A tyrosine on a β-strand of the target, a flavin reductase like domain-containing protein from Sphingomonadaceae, offered the binder an aromatic ring to pack against. Binding throughout is a prediction: structures and outcomes alike were computed, and none was measured.

Target sequence: MFRQSMRRLASSVSVVACLADGEWVGMSATSVTSLTMDPPALLVCVNKQASMAAHLTLGMHFSVNLLNREHEGLSAAFGSSKLRAERFKDGGWAAGSSGVPVMGEALAAIECTVDKMVEYGSHVIVIGRVEEVRMGNEAHPLVYFDGKYR

Starting 71-residue minibinder: SDAIEALLEDEEFRDIFNFLRQYIEEQGLSDEEARRIIERAAEAFAEQFGNEDFYDALMSLFEEYLRERNQ

Computed backbone of the complex, before any changes:
């Protein structure tokens, strides 16, 4: 019963982005979770295979950019090394206050500092302290449900 | 279950719990706030790692932590 109920849990899709040696890098993620509102904090799981994983260390900055339904192609580009050159072309990306890429078309773009991190298996689990939030236009969120975008 | 007990003995898994516990303690969170964080994290990890036993194992460690914290 619990496993079956969890298949009905929809996950919003985000792009997590940062600087890697002065270059913008990012990955798509469905693992972003709000932890607390005071102080504001979130949690994200990042696959070690992603080039950005090595750059998510204590005190480093990153962004979480919530996607809408129009951004399925953008999400796919961040999930494919073959499409790396296309990743930051669409979405209205610009440097945020911390220099990390911030998506102007996002439902919300959240700039964070790595507050705590731990490795588990093939992933790094990161708690980010929220530094700044930019709200975008209301739209239907891009959702990952039962193995599909919706 | 044997799968839950295996997680509870896994050093990397216990590192996740200690990571969350340290965060809870550093922020000075109430038992209720801590429970919400652990529940949210456990749900996220069960989904991310495709392992429903993650939820039960994390909640088991958290309930033990609460008992010790409230002694």
């Amino acid at each position: 019963m619990f496993r079956q109920s969890m298949r009905r849990l929809a996950s919003s899709v985000s792009v997590v982005a940062c600087l890697a040696d002065g270059e913008w890098v990012g990955m798509s993620a469905t693992s972003v979770t709000s932890l607390t509102m005071d102080p504001p904090a979130l949690l994200v799981c990042v696959n070690k295979q992603a080039s950005m994983a090595a750059h998510l260390t204590l005190g480093m900055h990153f962004s979480v950019n919530l996607l809408n339904r129009e951004h399925e192609g953008l999400s796919a580009a961040f999930g494919s090394s073959k499409l790396r050159a296309e990743r930051f072309k669409d979405g209205g990306w610009a440097a945020g206050s911390s220099g990390v890429p911030v998506m102007g078309e996002a439902l919300a773009a959240i700039e964070c500092t790595v507050d705590k991190m731990v490795e588990y298996g093939s992933h790094v689990i990161v708690i980010g302290r929220v530094e700044e939030v930019r709200m975008g236009n209301e739209a239907h969120p891009l959702v990952y449900f039962d193995g599909k975008y919706r | 279950s044997d799968a839950i007990e295996a997680l509870l003995e896994d050093e990397e898994f216990r590192d996740i719990f200690n990571f969350l516990r340290q965060y809870i303690e550093e922020q000075g969170l109430s038992d209720e706030e801590a429970r919400r964080i652990i529940e949210r994290a456990a749900e996220a990890f069960a989904e991310q790692f495709g392992n429903e036993d993650f939820y039960d194992a994390l909640m088991s460690l958290f309930e033990e932590y609460l008992r010790e914290r409230n002694q």

That tyrosine was Tyr120, and the binder's Glu12, Ile16, Phe49 and Phe54 surrounded it. Binder helices 2 and 3 lay against the target's strands, while helix 4 reached its N-terminus. Each step mutated the incumbent, the best design so far, and was compared with it.

## Step 1

The p.Glu12Asp/p.Tyr23Phe/p.Glu47His change seemed to hurt predicted binding badly, leaving no reliable pose. Binder Glu12 had packed on target Tyr120 and hydrogen-bonded to the Gly121 backbone, which a shorter aspartate might not reach. Binder Tyr23, against target Lys116 and Ile127, lost its hydroxyl, while Glu47 had only grazed target Leu9 and Ser11. No single mutation could be blamed.

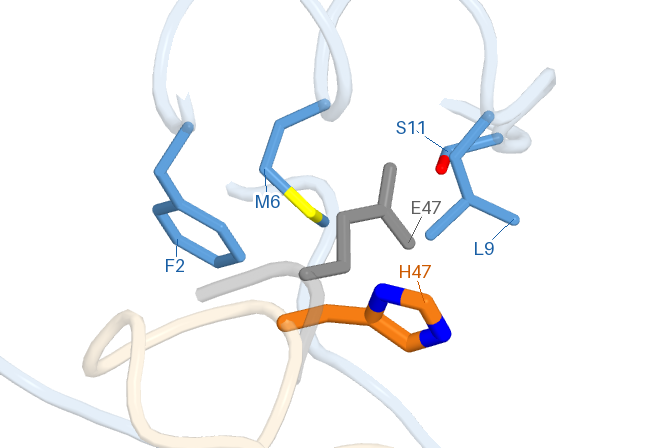
Binder p.Glu47His near target Met6, Leu9 and Ser11, with the old side chain gray, the new one orange and target residues blue. Dashes in these pictures mark polar contacts in a single prediction; the text follows the consensus of the predictions, so the two can differ.

## Step 2

Against the target, p.Phe19Leu/p.Glu52Trp/p.Phe54Val was predicted to perform far worse than the incumbent. It could not be placed with confidence. Binder Phe19 had covered target Lys116, Met117, Val118, Ile125 and Ile127, and Phe54 had rested on target Tyr120. Shrinking both may have cost buried surface, and tryptophan added bulk beside target Phe2 and Arg3.

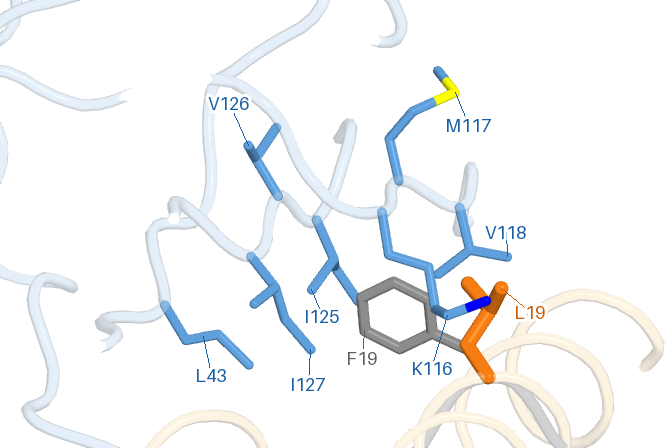
Binder p.Phe19Leu, overlaid on the earlier pose, with target Lys116, Val118, Ile125 and Ile127.

## Step 3

The modeled complex suggested that p.Glu33His/p.Glu52Asp tightened binding, and it became the incumbent. Binder position 33, previously without a steady partner, now hydrogen-bonded to target Thr36 and the Asp38 backbone. Removing a negative charge near that aspartate may also have helped. Binder Asp52 traded contacts with target Phe2 and Arg3 for a salt bridge to Arg7. Either mutation could have supplied the gain.

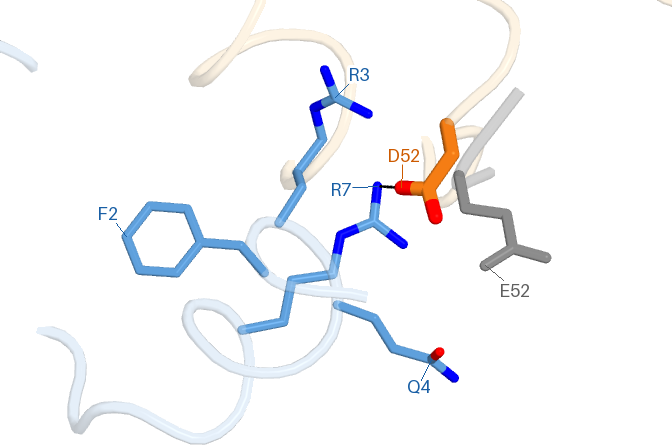
Binder p.Glu52Asp with target Phe2, Arg3, Gln4 and Arg7.

## Step 4

Grafting p.Phe54Leu onto the incumbent greatly loosened its predicted grip, and no dependable complex emerged. The helix 4 phenylalanine had packed on target Tyr120. In this background, the smaller leucine apparently could not stand in for the ring.

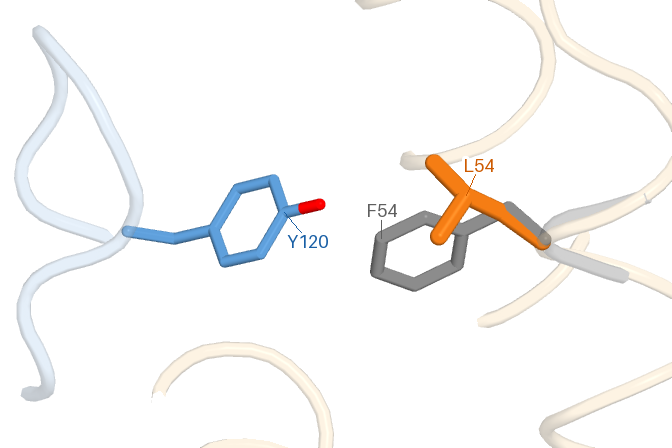
Binder p.Phe54Leu, overlaid on the earlier pose, beside target Tyr120.

## Step 5

The predicted effect of p.Tyr23Phe/p.Gly28Asp on affinity was strongly detrimental, with the pose left unresolved. Binder Tyr23 had lain against target Leu35, Lys116 and Ile127. Gly28 had no steady partner, but replacing a loop glycine can strain a turn. Phe23 had now appeared in two failures, though never alone.

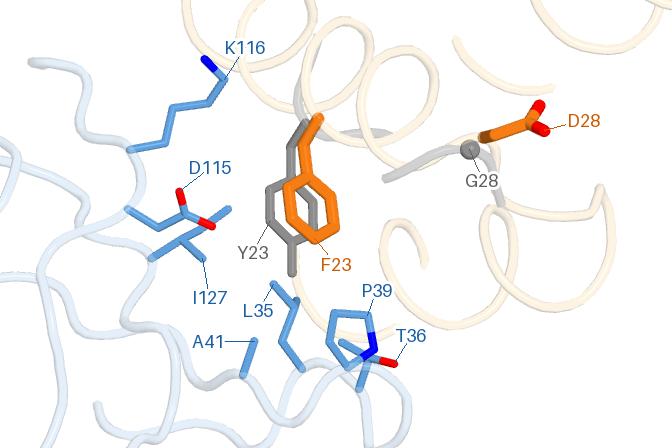
Binder p.Tyr23Phe/p.Gly28Asp, overlaid on the earlier pose, with target Leu35, Lys116 and Ile127.

## Step 6

Carrying p.Asp10Phe/p.Glu12Arg/p.Phe49Leu, the binder was expected to bind far worse than the incumbent. No convincing pose was found. All three positions bordered target Tyr120, though Asp10 only brushed it. Arginine reversed the charge of the residue bonded to target Gly121, and leucine removed a ring from target Tyr120, His123 and Ile125. Either could have been costly.

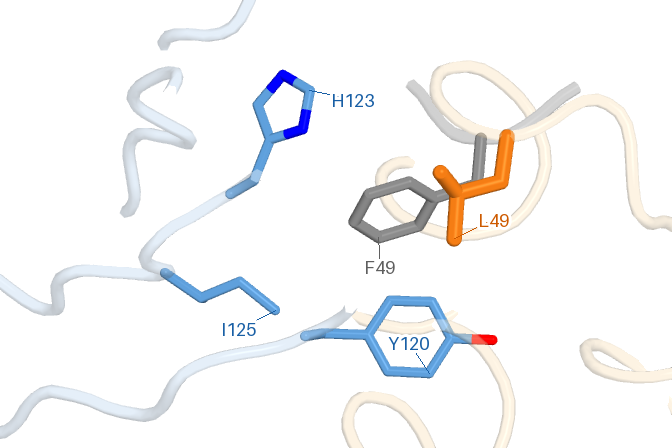
Binder p.Phe49Leu, overlaid on the earlier pose, with target Tyr120, His123 and Ile125.

## Step 7

The p.Tyr23Trp change seemed to help predicted binding and was carried forward. The indole, on helix 2, kept the tyrosine's contacts with target Leu35, Lys116 and Ile127, extended to Thr36, Pro39 and Ala41, and hydrogen-bonded to Asp115. Binder Gln27 also gained a hydrogen bond to target Arg129. This part of the site appeared to suit a broad ring bearing a hydrogen-bond donor.

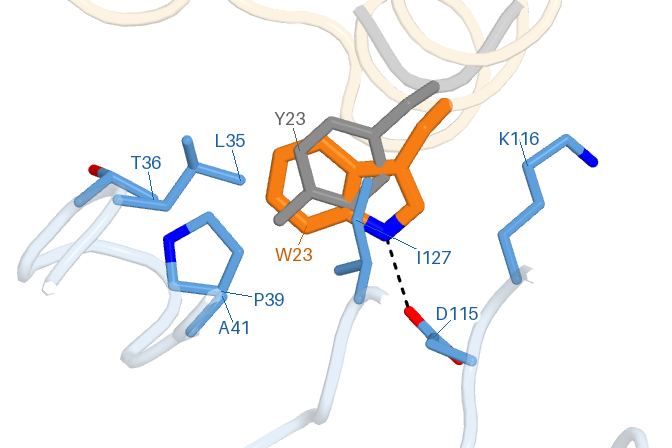
Binder p.Tyr23Trp among target Leu35, Pro39, Ala41, Asp115, Lys116 and Ile127.

## Step 8

Against the target, p.Glu43Asp/p.Glu47Asp fared far worse than the incumbent in the prediction, yielding no trustworthy pose. Binder Glu43 had no steady contact and Glu47 had packed only on target Leu9, so the contacts explained little. Aspartate favors helices less than glutamate does, and two of them may have destabilized helix 3.

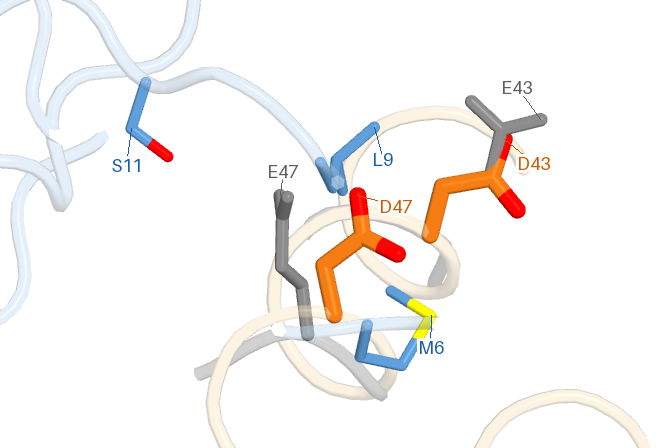
Binder p.Glu43Asp/p.Glu47Asp, overlaid on the earlier pose, with target Met6, Leu9 and Ser11.

## Step 9

Modeling suggested that p.Phe13Tyr/p.Ile37Phe/p.Ala41Asn sharply loosened binding, and the binder's placement became uncertain. Binder Ile37 had packed on target Leu35 and Thr36, while binder Ala41 had skimmed target Leu35 and Leu43. A ring and a polar amide may have crowded this greasy patch. The hydroxyl added to binder Phe13, at the fringe of target Tyr120, was another possible cause.

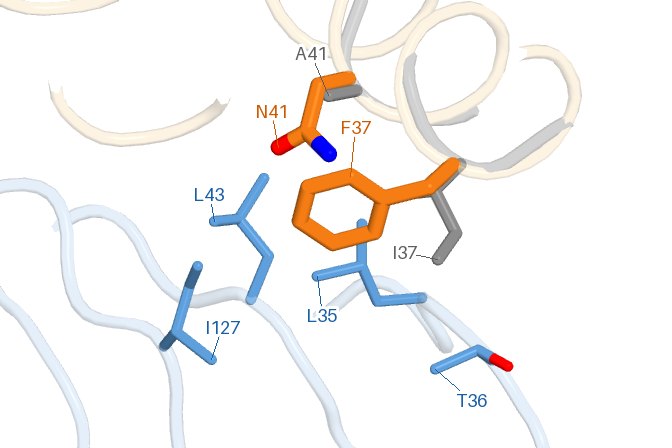
Binder p.Ile37Phe/p.Ala41Asn, overlaid on the earlier pose, with target Leu35, Thr36 and Leu43.

## Step 10

Grafting p.Glu26Gln/p.Gln27Glu onto the incumbent severely weakened its predicted grip, with no credible pose. Binder Glu26 had formed a salt bridge with target Lys116, and Gln27 had touched target Pro39 and hydrogen-bonded to Arg129. The swap preserved net charge, so the location of the charge probably mattered.

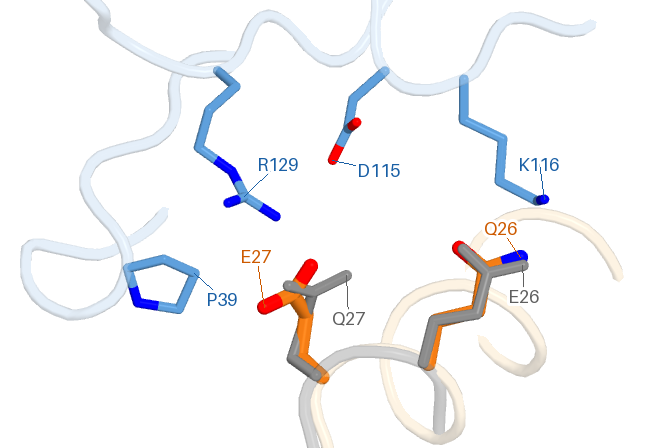
Binder p.Glu26Gln/p.Gln27Glu, overlaid on the earlier pose, with target Pro39, Lys116 and Arg129.

## Step 11

The expected effect of p.Glu5Ala/p.Asp15Ala/p.Phe45Ile on affinity was beneficial, and all three mutations were kept. Binder Ile45 retained target Ile125 but gave up the phenylalanine's contacts with target Leu43 and Cys45, and binder Phe19 and Trp23 also shed some packing. Binder position 5 remained free of steady contacts, and position 15 still only grazed target Val118. The contacts did not explain the gain, although alanines may have steadied the helices.

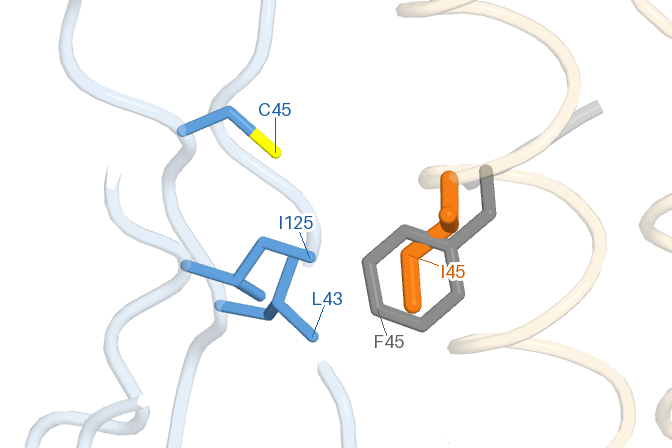
Binder p.Phe45Ile with target Leu43, Cys45 and Ile125.

## Step 12

Carrying p.Phe54Leu, the binder was predicted to bind better than the incumbent, which it replaced. Leucine kept the packing on target Tyr120, and the backbone of binder Ala46 gained a hydrogen bond to target Arg7. The same mutation had failed in step 4, so its value depended on the background. The intervening mutations, perhaps Ile45 in particular, may have altered how helices 3 and 4 settled.

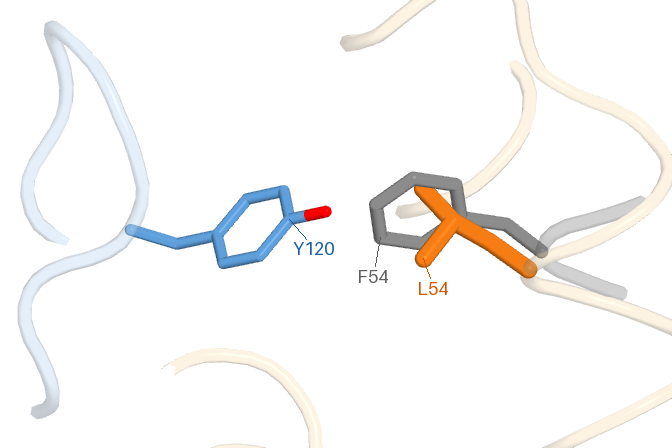
Binder p.Phe54Leu beside target Tyr120.

## Step 13

The p.Glu47Ser change seemed to do nothing to predicted binding and was not kept. Binder Glu47 had by now formed a salt bridge with target Arg7, whereas serine made no steady contact. That bridge was apparently dispensable, perhaps because binder Asp52 also paired with the arginine.

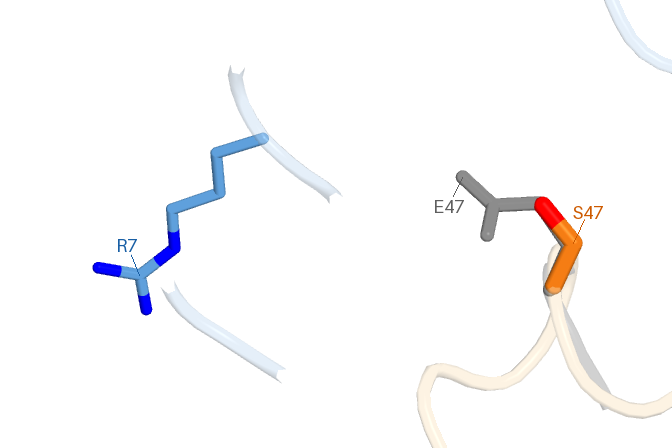
Binder p.Glu47Ser beside target Arg7.

## Step 14

Against the target, p.Phe49Ile was predicted to perform worse than the incumbent. Isoleucine still packed on target Tyr120 and His123, but neighboring binder Gln48 lost its hydrogen bond to His123. New packing by binder Ile45 on target Leu43 and by Gln48 on target Ser31 did not compensate. A flat ring probably fitted the two target rings better than a branched chain.

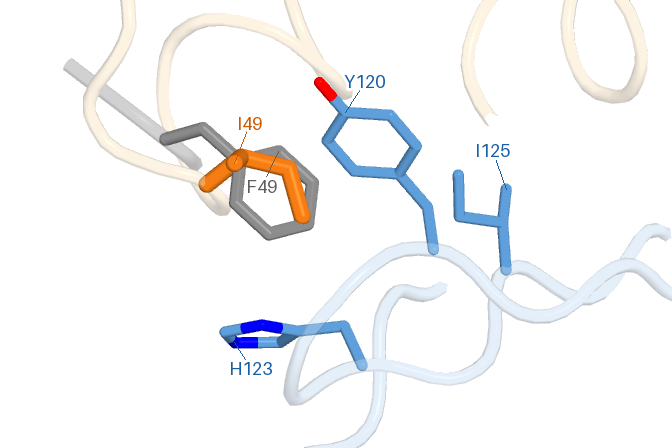
Binder p.Phe49Ile with target Tyr120, His123 and Ile125.

## Step 15

The modeled complex suggested that p.Leu54Tyr left binding about the same, so leucine stayed. The tyrosine packed on target Tyr120 and added a hydrogen bond to it, while binder Phe13 and Trp23 gained packing. The new bond may only have repaid the cost of taking a hydroxyl out of water.

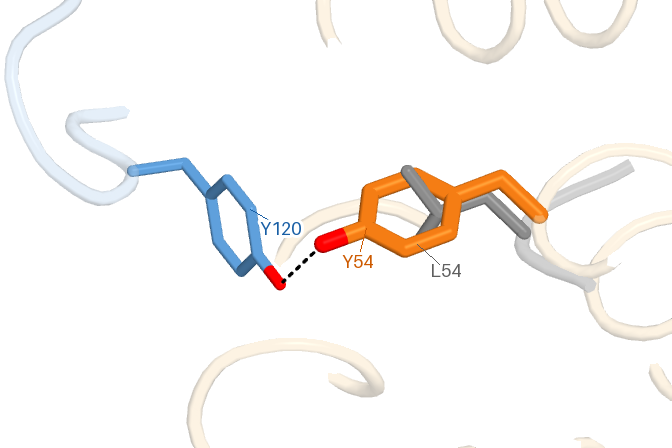
Binder p.Leu54Tyr beside target Tyr120.

## Step 16

Grafting p.Phe13Leu/p.Gln22Asn onto the incumbent greatly loosened its predicted grip. Binder Gln22 had packed on target Lys116, which the shorter asparagine scarcely reached. Position 13 only brushed target Tyr120 before and after. The loss seemed large for so small a contact change, and both mutations may have weakened the binder's own fold.

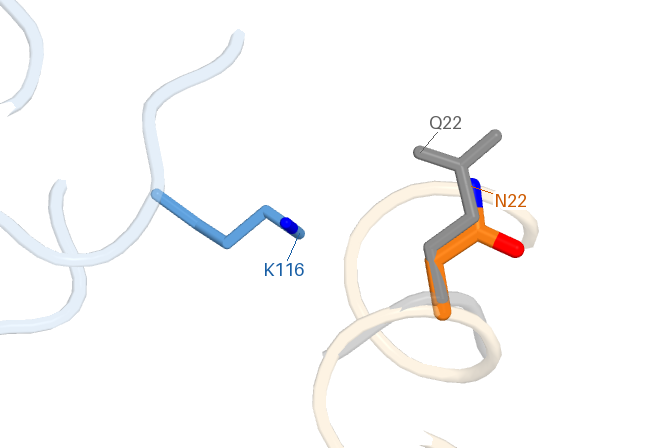
Binder p.Gln22Asn beside target Lys116.

## Step 17

The computed effect of p.Phe19Leu/p.Arg40Thr/p.Tyr55Lys on affinity was heavily detrimental. Binder Leu19 no longer reached target Ile125, and Thr40 kept target Leu35 but lost the arginine's hydrogen bond to the Ser34 backbone. Binder Lys55 left target Arg3, where tyrosine had packed, possibly through charge repulsion. With losses along three helices, no one mutation stood out.

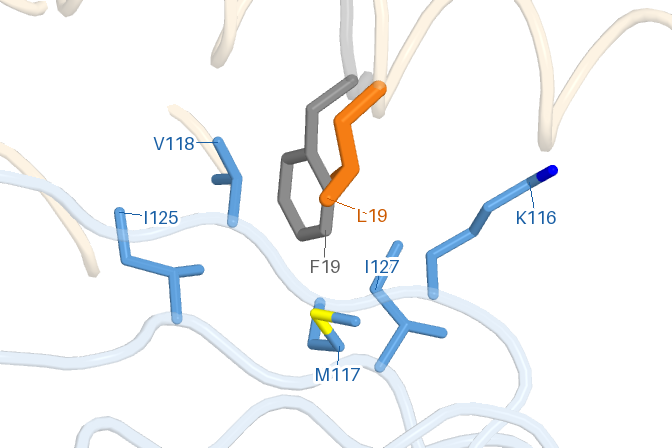
Binder p.Phe19Leu with target Lys116, Met117, Val118, Ile125 and Ile127.

## Step 18

Carrying p.Leu20Pro, the binder was predicted to bind far worse than the incumbent and found no reliable pose. Binder Leu20 had made only glancing contact with target Ile127. Proline lacks a backbone amide hydrogen, so it probably disrupted helix 2, which carried Phe19 and Trp23.

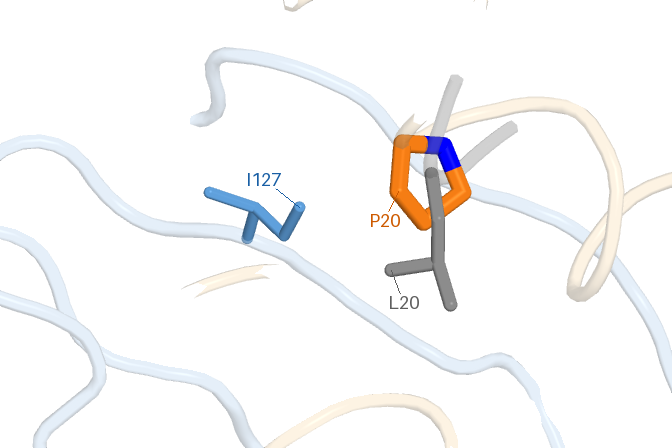
Binder p.Leu20Pro, overlaid on the earlier pose, beside target Ile127.

## Step 19

The p.Glu12Met/p.Arg40Asn change seemed to hurt predicted binding severely, leaving the complex poorly defined. Binder Glu12 and Arg40 had hydrogen-bonded to the target backbone at Gly121 and Ser34, respectively. Methionine lacks the carboxylate, and asparagine lacks arginine's reach. Every variant altering either position had fared badly, though always with other mutations present.

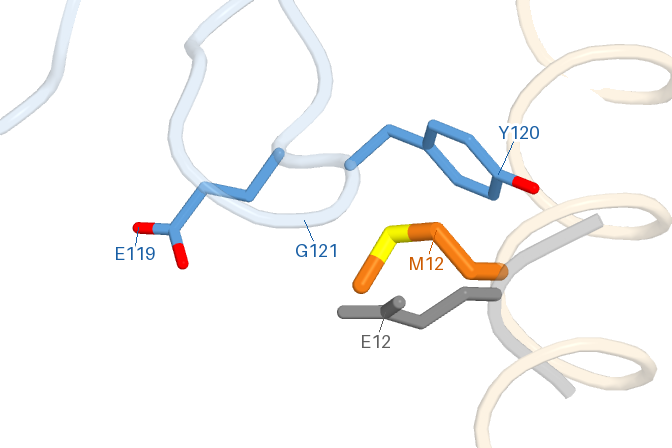
Binder p.Glu12Met, overlaid on the earlier pose, with target Glu119, Tyr120 and Gly121.

## What the predictions favored

The best design came from step 12 and carried p.Glu5Ala/p.Asp15Ala/p.Tyr23Trp/p.Glu33His/p.Phe45Ile/p.Glu52Asp/p.Phe54Leu. It was predicted to bind far better than the start, with a confidently modeled interface.

Final sequence: SDAIAALLEDEEFRAIFNFLRQWIEEQGLSDEHARRIIERAAEAIAEQFGNDDLYDALMSLFEEYLRERNQ

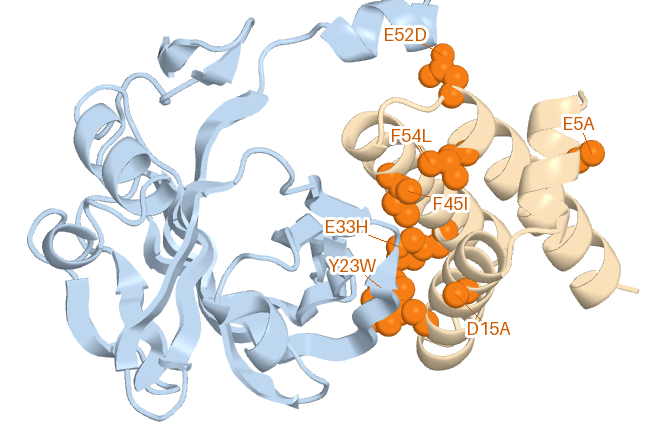
The final complex, with the target pale blue, the binder pale orange and side chains that differ from the start as orange spheres.

The predictions favored hydrophobic cover of the target's strands, with binder Ile16 and Phe19 over the Val118, Tyr120, Ile125 and Ile127 patch, and Ile37 on target Leu35. Single mutations supported tryptophan at binder position 23, bonded to target Asp115, and phenylalanine over isoleucine at 49. Position 54 accepted leucine or tyrosine against target Tyr120, but leucine helped only in the later background.

Around this core, the favored design placed polar side chains, whose individual worth was not isolated. Binder Glu12 and Arg40 reached the target backbone, Glu26 met target Lys116, Gln27 met target Arg129, His33 met target Thr36, and Gln48 met target His123. Binder Asp52 and Asp56 paired with target Arg7 and Arg3, while Glu47 was replaceable by serine.

The predictions disfavored proline in helix 2 and, less certainly, shortening the long polar side chains, shrinking Phe19, moving the charge off position 26, or crowding the surface around target Leu35.